Q: What surface of the target does the binder cover?

A: The target is molybdopterin-guanine dinucleotide biosynthesis protein B from Gemmatimonadota, possibly one domain of it. The surface in question combines a helix, the N-terminal segment and neighbouring loops. Structures and binding changes alike are computed rather than measured, reflecting a model's assessment of each variant's interface.

Q: Here is the target: MPASEMPPVLSIVGKKNSGKTTLLVALCAELGRRGYRVATVKHGHHAFEIDQPGRDSWRHFHEGGARAVLMVSAGKVALMRRFDTEPDPESLILQHYAGGEYDLVLIEGYKRGPFPKVEVFRRSQQERPVHDPGDAAAAALFLAIVTDDPALEAACEVIPLDPGDAAGSHVQRLAAMVEERILSGSGHAA

And the starting nanobody, numbered sequentially and serving as our first template: QVQLQESGGGLVQAGGSLRLSCAASGNINDGFFPGWYRQAPGKEREFVAGIIGSGTIYADSVKGRFTISRDNAKNTVYLQMNSLKPEDTAVYYCAALDLGIHKRYWGQGTQVTVSS

Would swapping it for the I52D, H102R variant improve predicted binding?

A: No, a setback. Both substitutions add charge, in CDR2 and CDR3 respectively. Neither design has a reliable pose, so contacts cannot explain the difference.

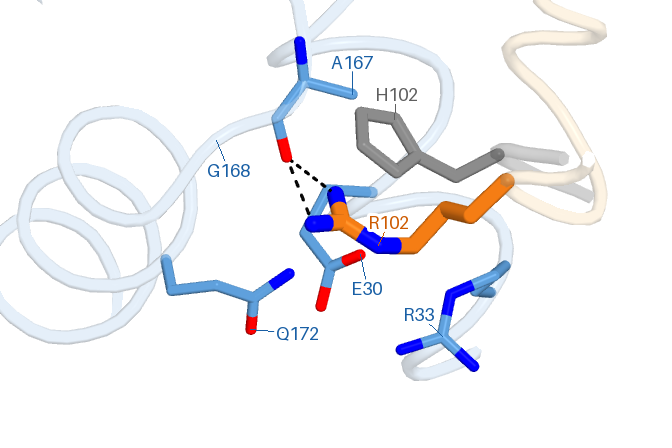
H102R, with the old binder overlaid on the new pose, near target E30, R33 and Q172 (old side chain gray, new orange, target blue). Throughout, dashed lines are the polar contacts of just the one model drawn; the text goes by what most predictions agree on, which may be fewer bonds.

Q: Is predicted binding impaired by I57L?

A: Not at all; it's enhanced. The binder now settles into a defined pose, with L57 in CDR2 against target L94. Leucine branches farther from the backbone than isoleucine, which may suit that hydrophobic helix residue. I57L joins the template.

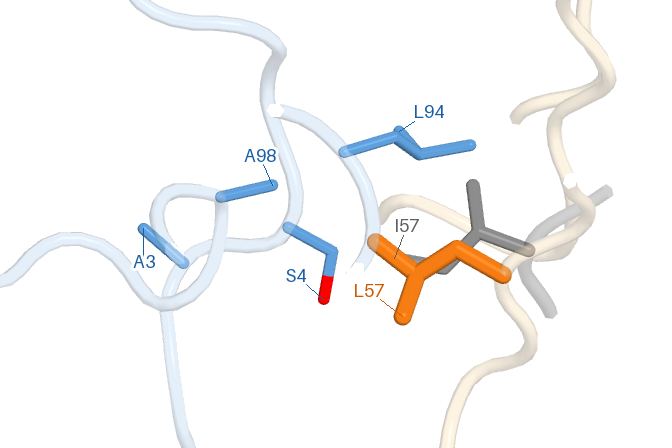
I57L with target A3, S4, L94 and A98.

Q: Might the L97V, L99Y variant be expected to bind more poorly?

A: Yes, much poorer binding is expected. In the template's CDR3, L97 touches target M6, while L99 lies against M6, P114 and F115. The variant has no dependable pose. Shortening one leucine and enlarging the other may spoil this nonpolar fit.

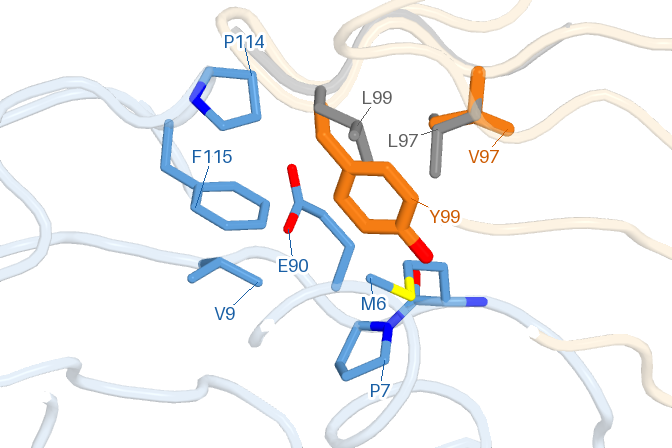
L97V and L99Y overlaid on the template's pose, with target M6, P114 and F115.

Q: Does I52F with G100I improve or worsen predicted binding?

A: It worsens it greatly, and the pose becomes uncertain. Binder I52 rests on target E90 and L94, and G100 grazes P114, P116 and L141. Either larger side chain could crowd the interface.

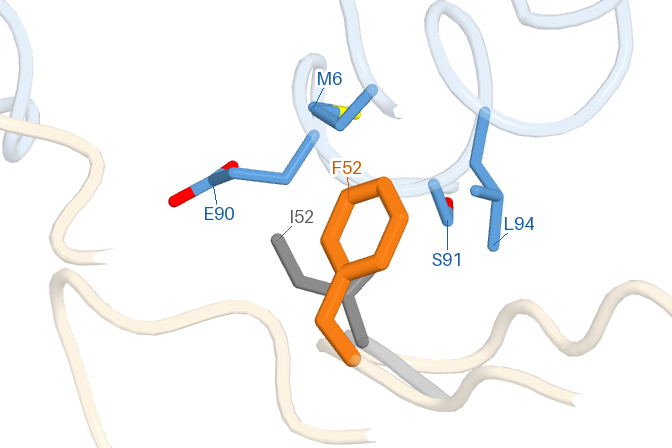
I52F overlaid on the template's pose, with target M6, E90, S91 and L94.

Q: What's the verdict on H102Y?

A: Favourable: predicted binding improves. Histidine already sits against target P7 and P8. Tyrosine keeps those contacts, adds packing on M6, and hydrogen-bonds to S4 and the M6 backbone. Aromatic rings pair well with prolines, and the hydroxyl offers extra polar reach. Y102 is kept.

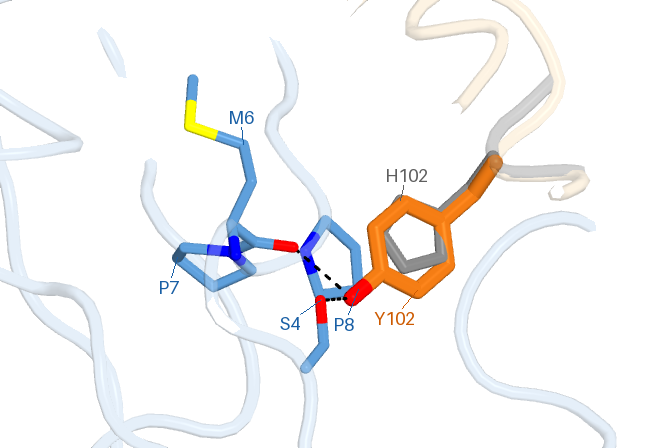
H102Y with target S4, M6, P7 and P8.

Q: Assume I52V and G53S are introduced. Is binding predicted to drop?

A: Yes, sharply. In the template, I52 contacts target E90 and L94 and makes a backbone hydrogen bond to S91, while G53 skims D88 and S91. The variant lacks a credible pose, and these contacts don't reveal why.

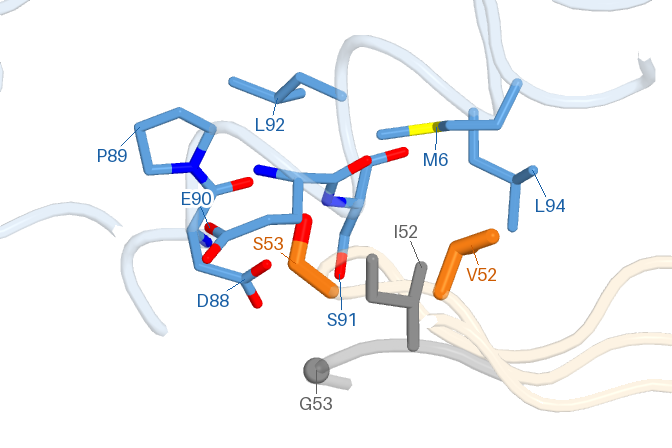
I52V and G53S overlaid on the template's pose, with target D88, E90, S91 and L94.

Q: Would swapping the template for the G55S, D98S variant improve our hit?

A: Yes, a predicted improvement. Binder G55 only brushes target S91 and L94; serine packs against both and hydrogen-bonds to the S91 backbone. CDR3 position 98 has no lasting contact either way, though removing its charge could matter too. Both are carried forward.

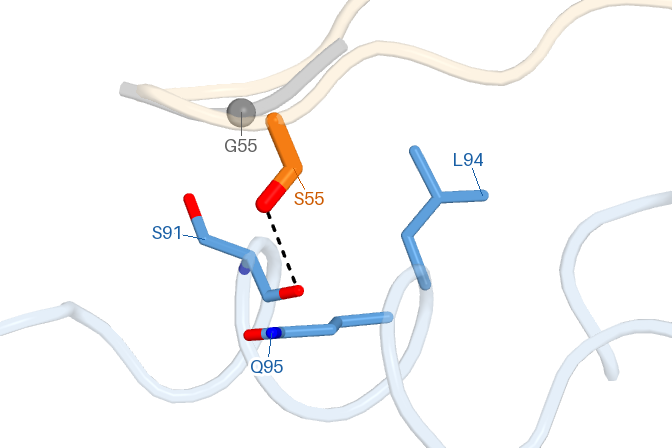
G55S with target S91, L94 and Q95.

Q: Is modelled binding impaired by Y102G?

A: Yes, severely, with no trustworthy pose left. Glycine removes the ring lying on target P7 and P8 and the hydrogen bond to the M6 backbone. This single substitution suggests that Y102 is an anchor.

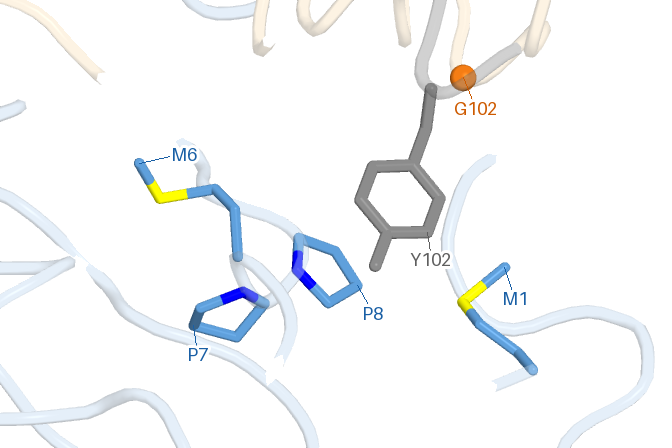
Y102G overlaid on the template's pose, with target M6, P7 and P8.

Q: Might the I52R variant be expected to bind more poorly?

A: Yes, far more poorly, and its placement is uncertain. Binder I52 nestles among target M6, E90 and L94. Arginine could in principle pair with E90, but it is probably too long and polar for this partly hydrophobic spot.

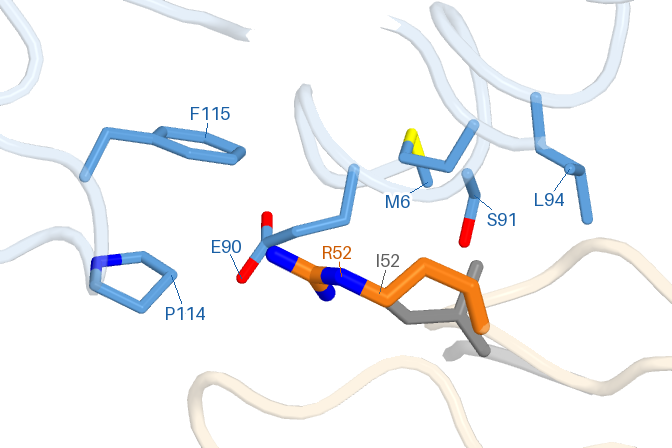
I52R overlaid on the template's pose, with target M6, E90, S91 and L94.

Q: Does G31A with S55Q improve or worsen binding?

A: It worsens it markedly in the prediction, leaving no settled pose. G31 in CDR1 lightly touches target P114, and S55 hydrogen-bonds to the S91 backbone beside L94. Either position may lack room for a larger residue.

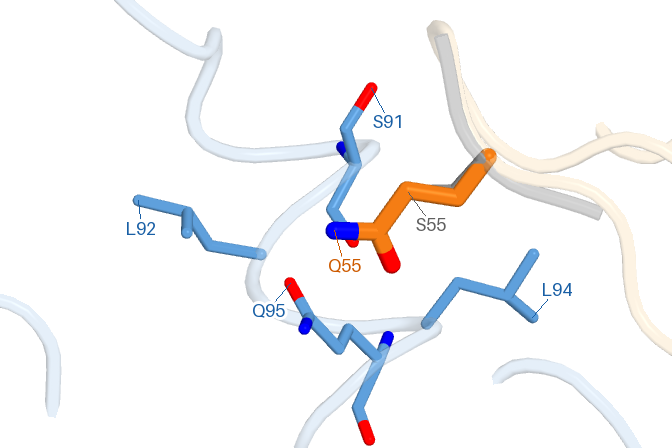
S55Q overlaid on the template's pose, with target S91, L94 and Q95.

Q: What's the verdict on I52V with S55G?

A: Neutral; predicted binding is about unchanged. Valine retains target E90 and L94 but loses M6 and the backbone hydrogen bond to S91. Glycine gives up serine's bond to S91. Meanwhile, binder S54 gains hydrogen bonds to D88 and S91, which may compensate. The template stays.

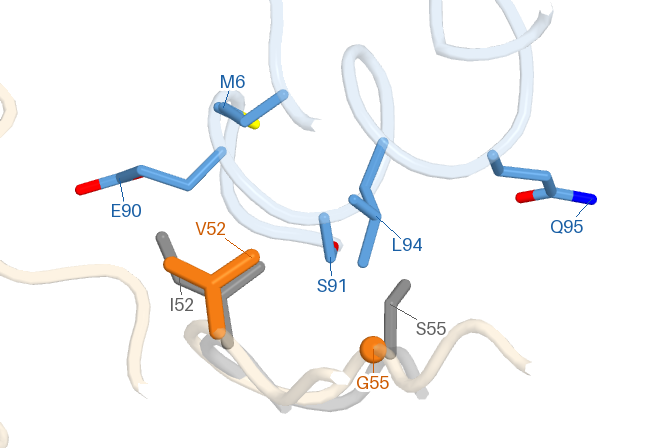
I52V and S55G with target M6, E90, S91 and L94.

Q: Assume I52V and G53S go into the current template. Is binding predicted to drop?

A: No, it's predicted to rise. V52 keeps target E90 and L94, and S53 turns a faint touch into a hydrogen bond with D88, a natural partner for a hydroxyl. Binder F47 picks up target A3, while S55 loses its S91 hydrogen bond and L94 contact. This pair fared badly before G55S and D98S were present, so its effect depends on the background. Both substitutions enter the template.

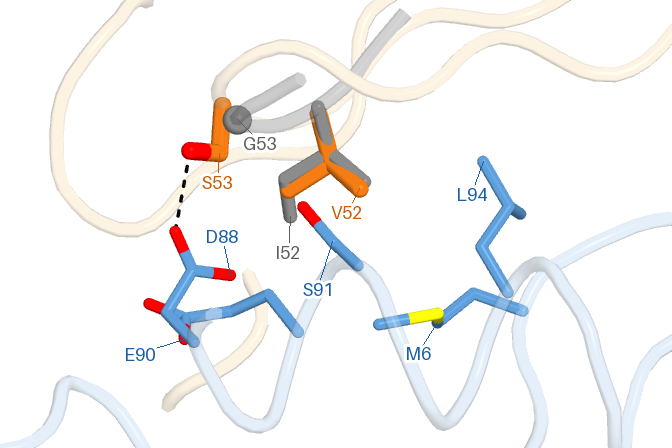
I52V and G53S with target D88, E90, S91 and L94.

Q: Would swapping the template for the V52Q, L99M variant improve predicted binding?

A: No, a major setback, with no convincing pose. Glutamine puts a polar amide where valine meets target E90 and L94. Methionine stays hydrophobic but may fit M6, P114 and F115 less snugly than leucine. This step cannot separate the two effects.

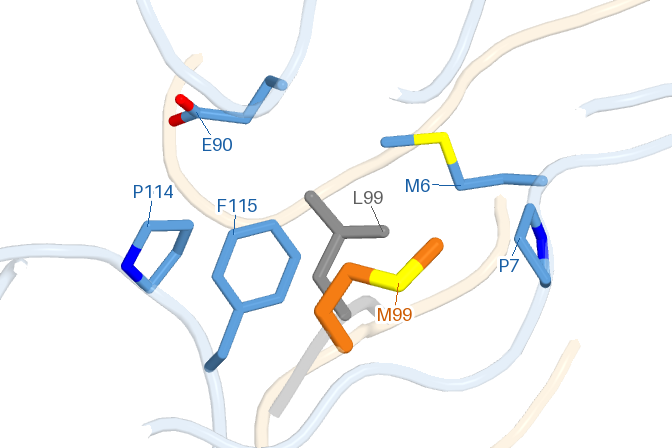
L99M overlaid on the template's pose, with target M6, P114 and F115.

Q: Is predicted binding impaired by L99N with Y102S?

A: Yes, heavily, and the pose is no longer clear. Small polar residues replace both the leucine on target M6, P114 and F115 and the tyrosine on P7 and P8. CDR3 probably loses much of its nonpolar grip.

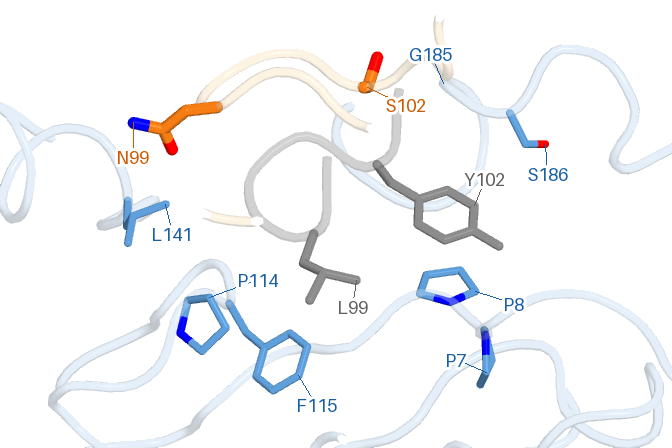
L99N and Y102S overlaid on the template's pose, with target P7, P8, P114 and F115.

Q: Might the F33H variant be expected to bind more poorly?

A: Yes, much weaker binding is expected, without a reliable pose. F33 in CDR1 bridges target M6 and L94. Histidine is also a ring, but a smaller, more polar one, and likely suits those hydrophobic partners less well.

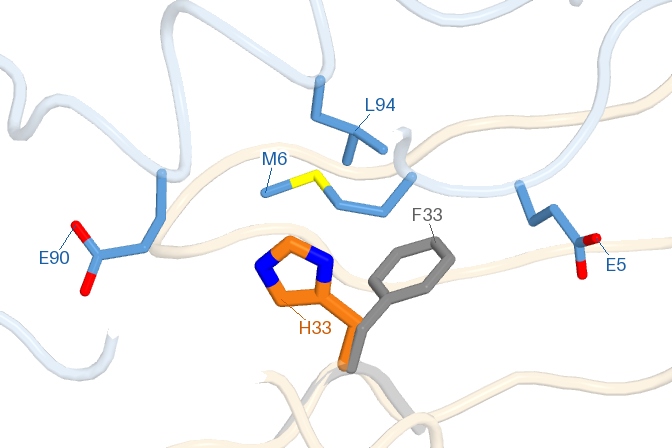
F33H overlaid on the template's pose, with target E5, M6, E90 and L94.

Q: Does D30S with P34V improve or worsen predicted binding?

A: It improves it. Neither CDR1 position contacts the target consistently, before or after, and binder F47 loses its contact with target A3. Contacts don't explain the gain; a change in loop shape or charge might. Both are kept.

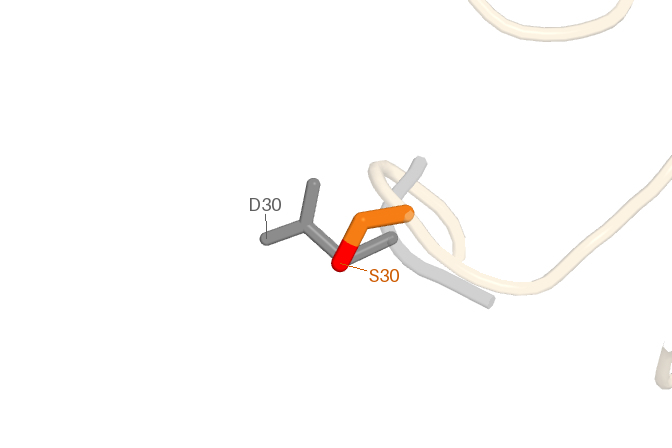
D30S, with no target residue close enough to draw.

Q: Which design comes out best overall?

A: The one carrying D30S, P34V, I52V, G53S, G55S, I57L, D98S and H102Y. It has a confidently modelled interface and is predicted to bind far better than the start.

Its sequence is: QVQLQESGGGLVQAGGSLRLSCAASGNINSGFFVGWYRQAPGKEREFVAGIVSSSTLYADSVKGRFTISRDNAKNTVYLQMNSLKPEDTAVYYCAALSLGIYKRYWGQGTQVTVSS

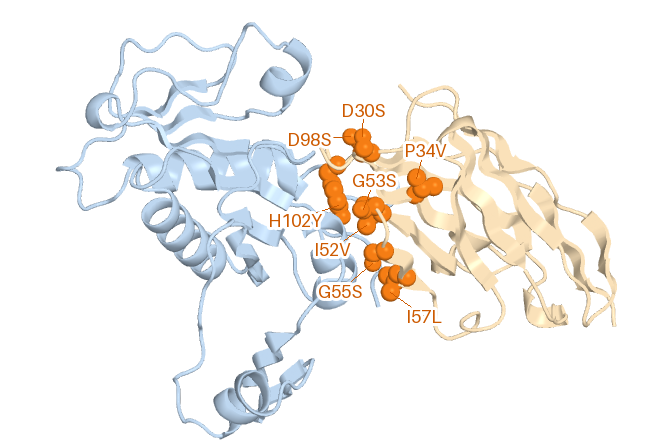
The final complex, with the target pale blue, the binder pale orange and side chains that differ from the start as orange spheres.

Q: What does this target want from a binder?

A: The predictions favour hydrophobic cover for target M6, L94 and F115: binder F33 spans M6 and L94, V52 and L57 meet L94, and L99 lies on M6 and F115. They favour tyrosine at binder position 102, resting on target P7 and P8 and hydrogen-bonding to the M6 backbone.

Polar contacts complete the modelled interface. Binder S53 hydrogen-bonds to target D88, S55 sits against S91, and G100 bonds backbone to backbone with P114. Target E5 takes a hydrogen bond from framework Y37 and a salt bridge from R104, although no step tests those two.

The predictions argue against arginine at binder position 52, histidine at 33 and glycine at 102. On weaker evidence from paired substitutions, they also disfavour other bulky or polar residues at 52, replacing L99, and enlarging G31, S55 or G100.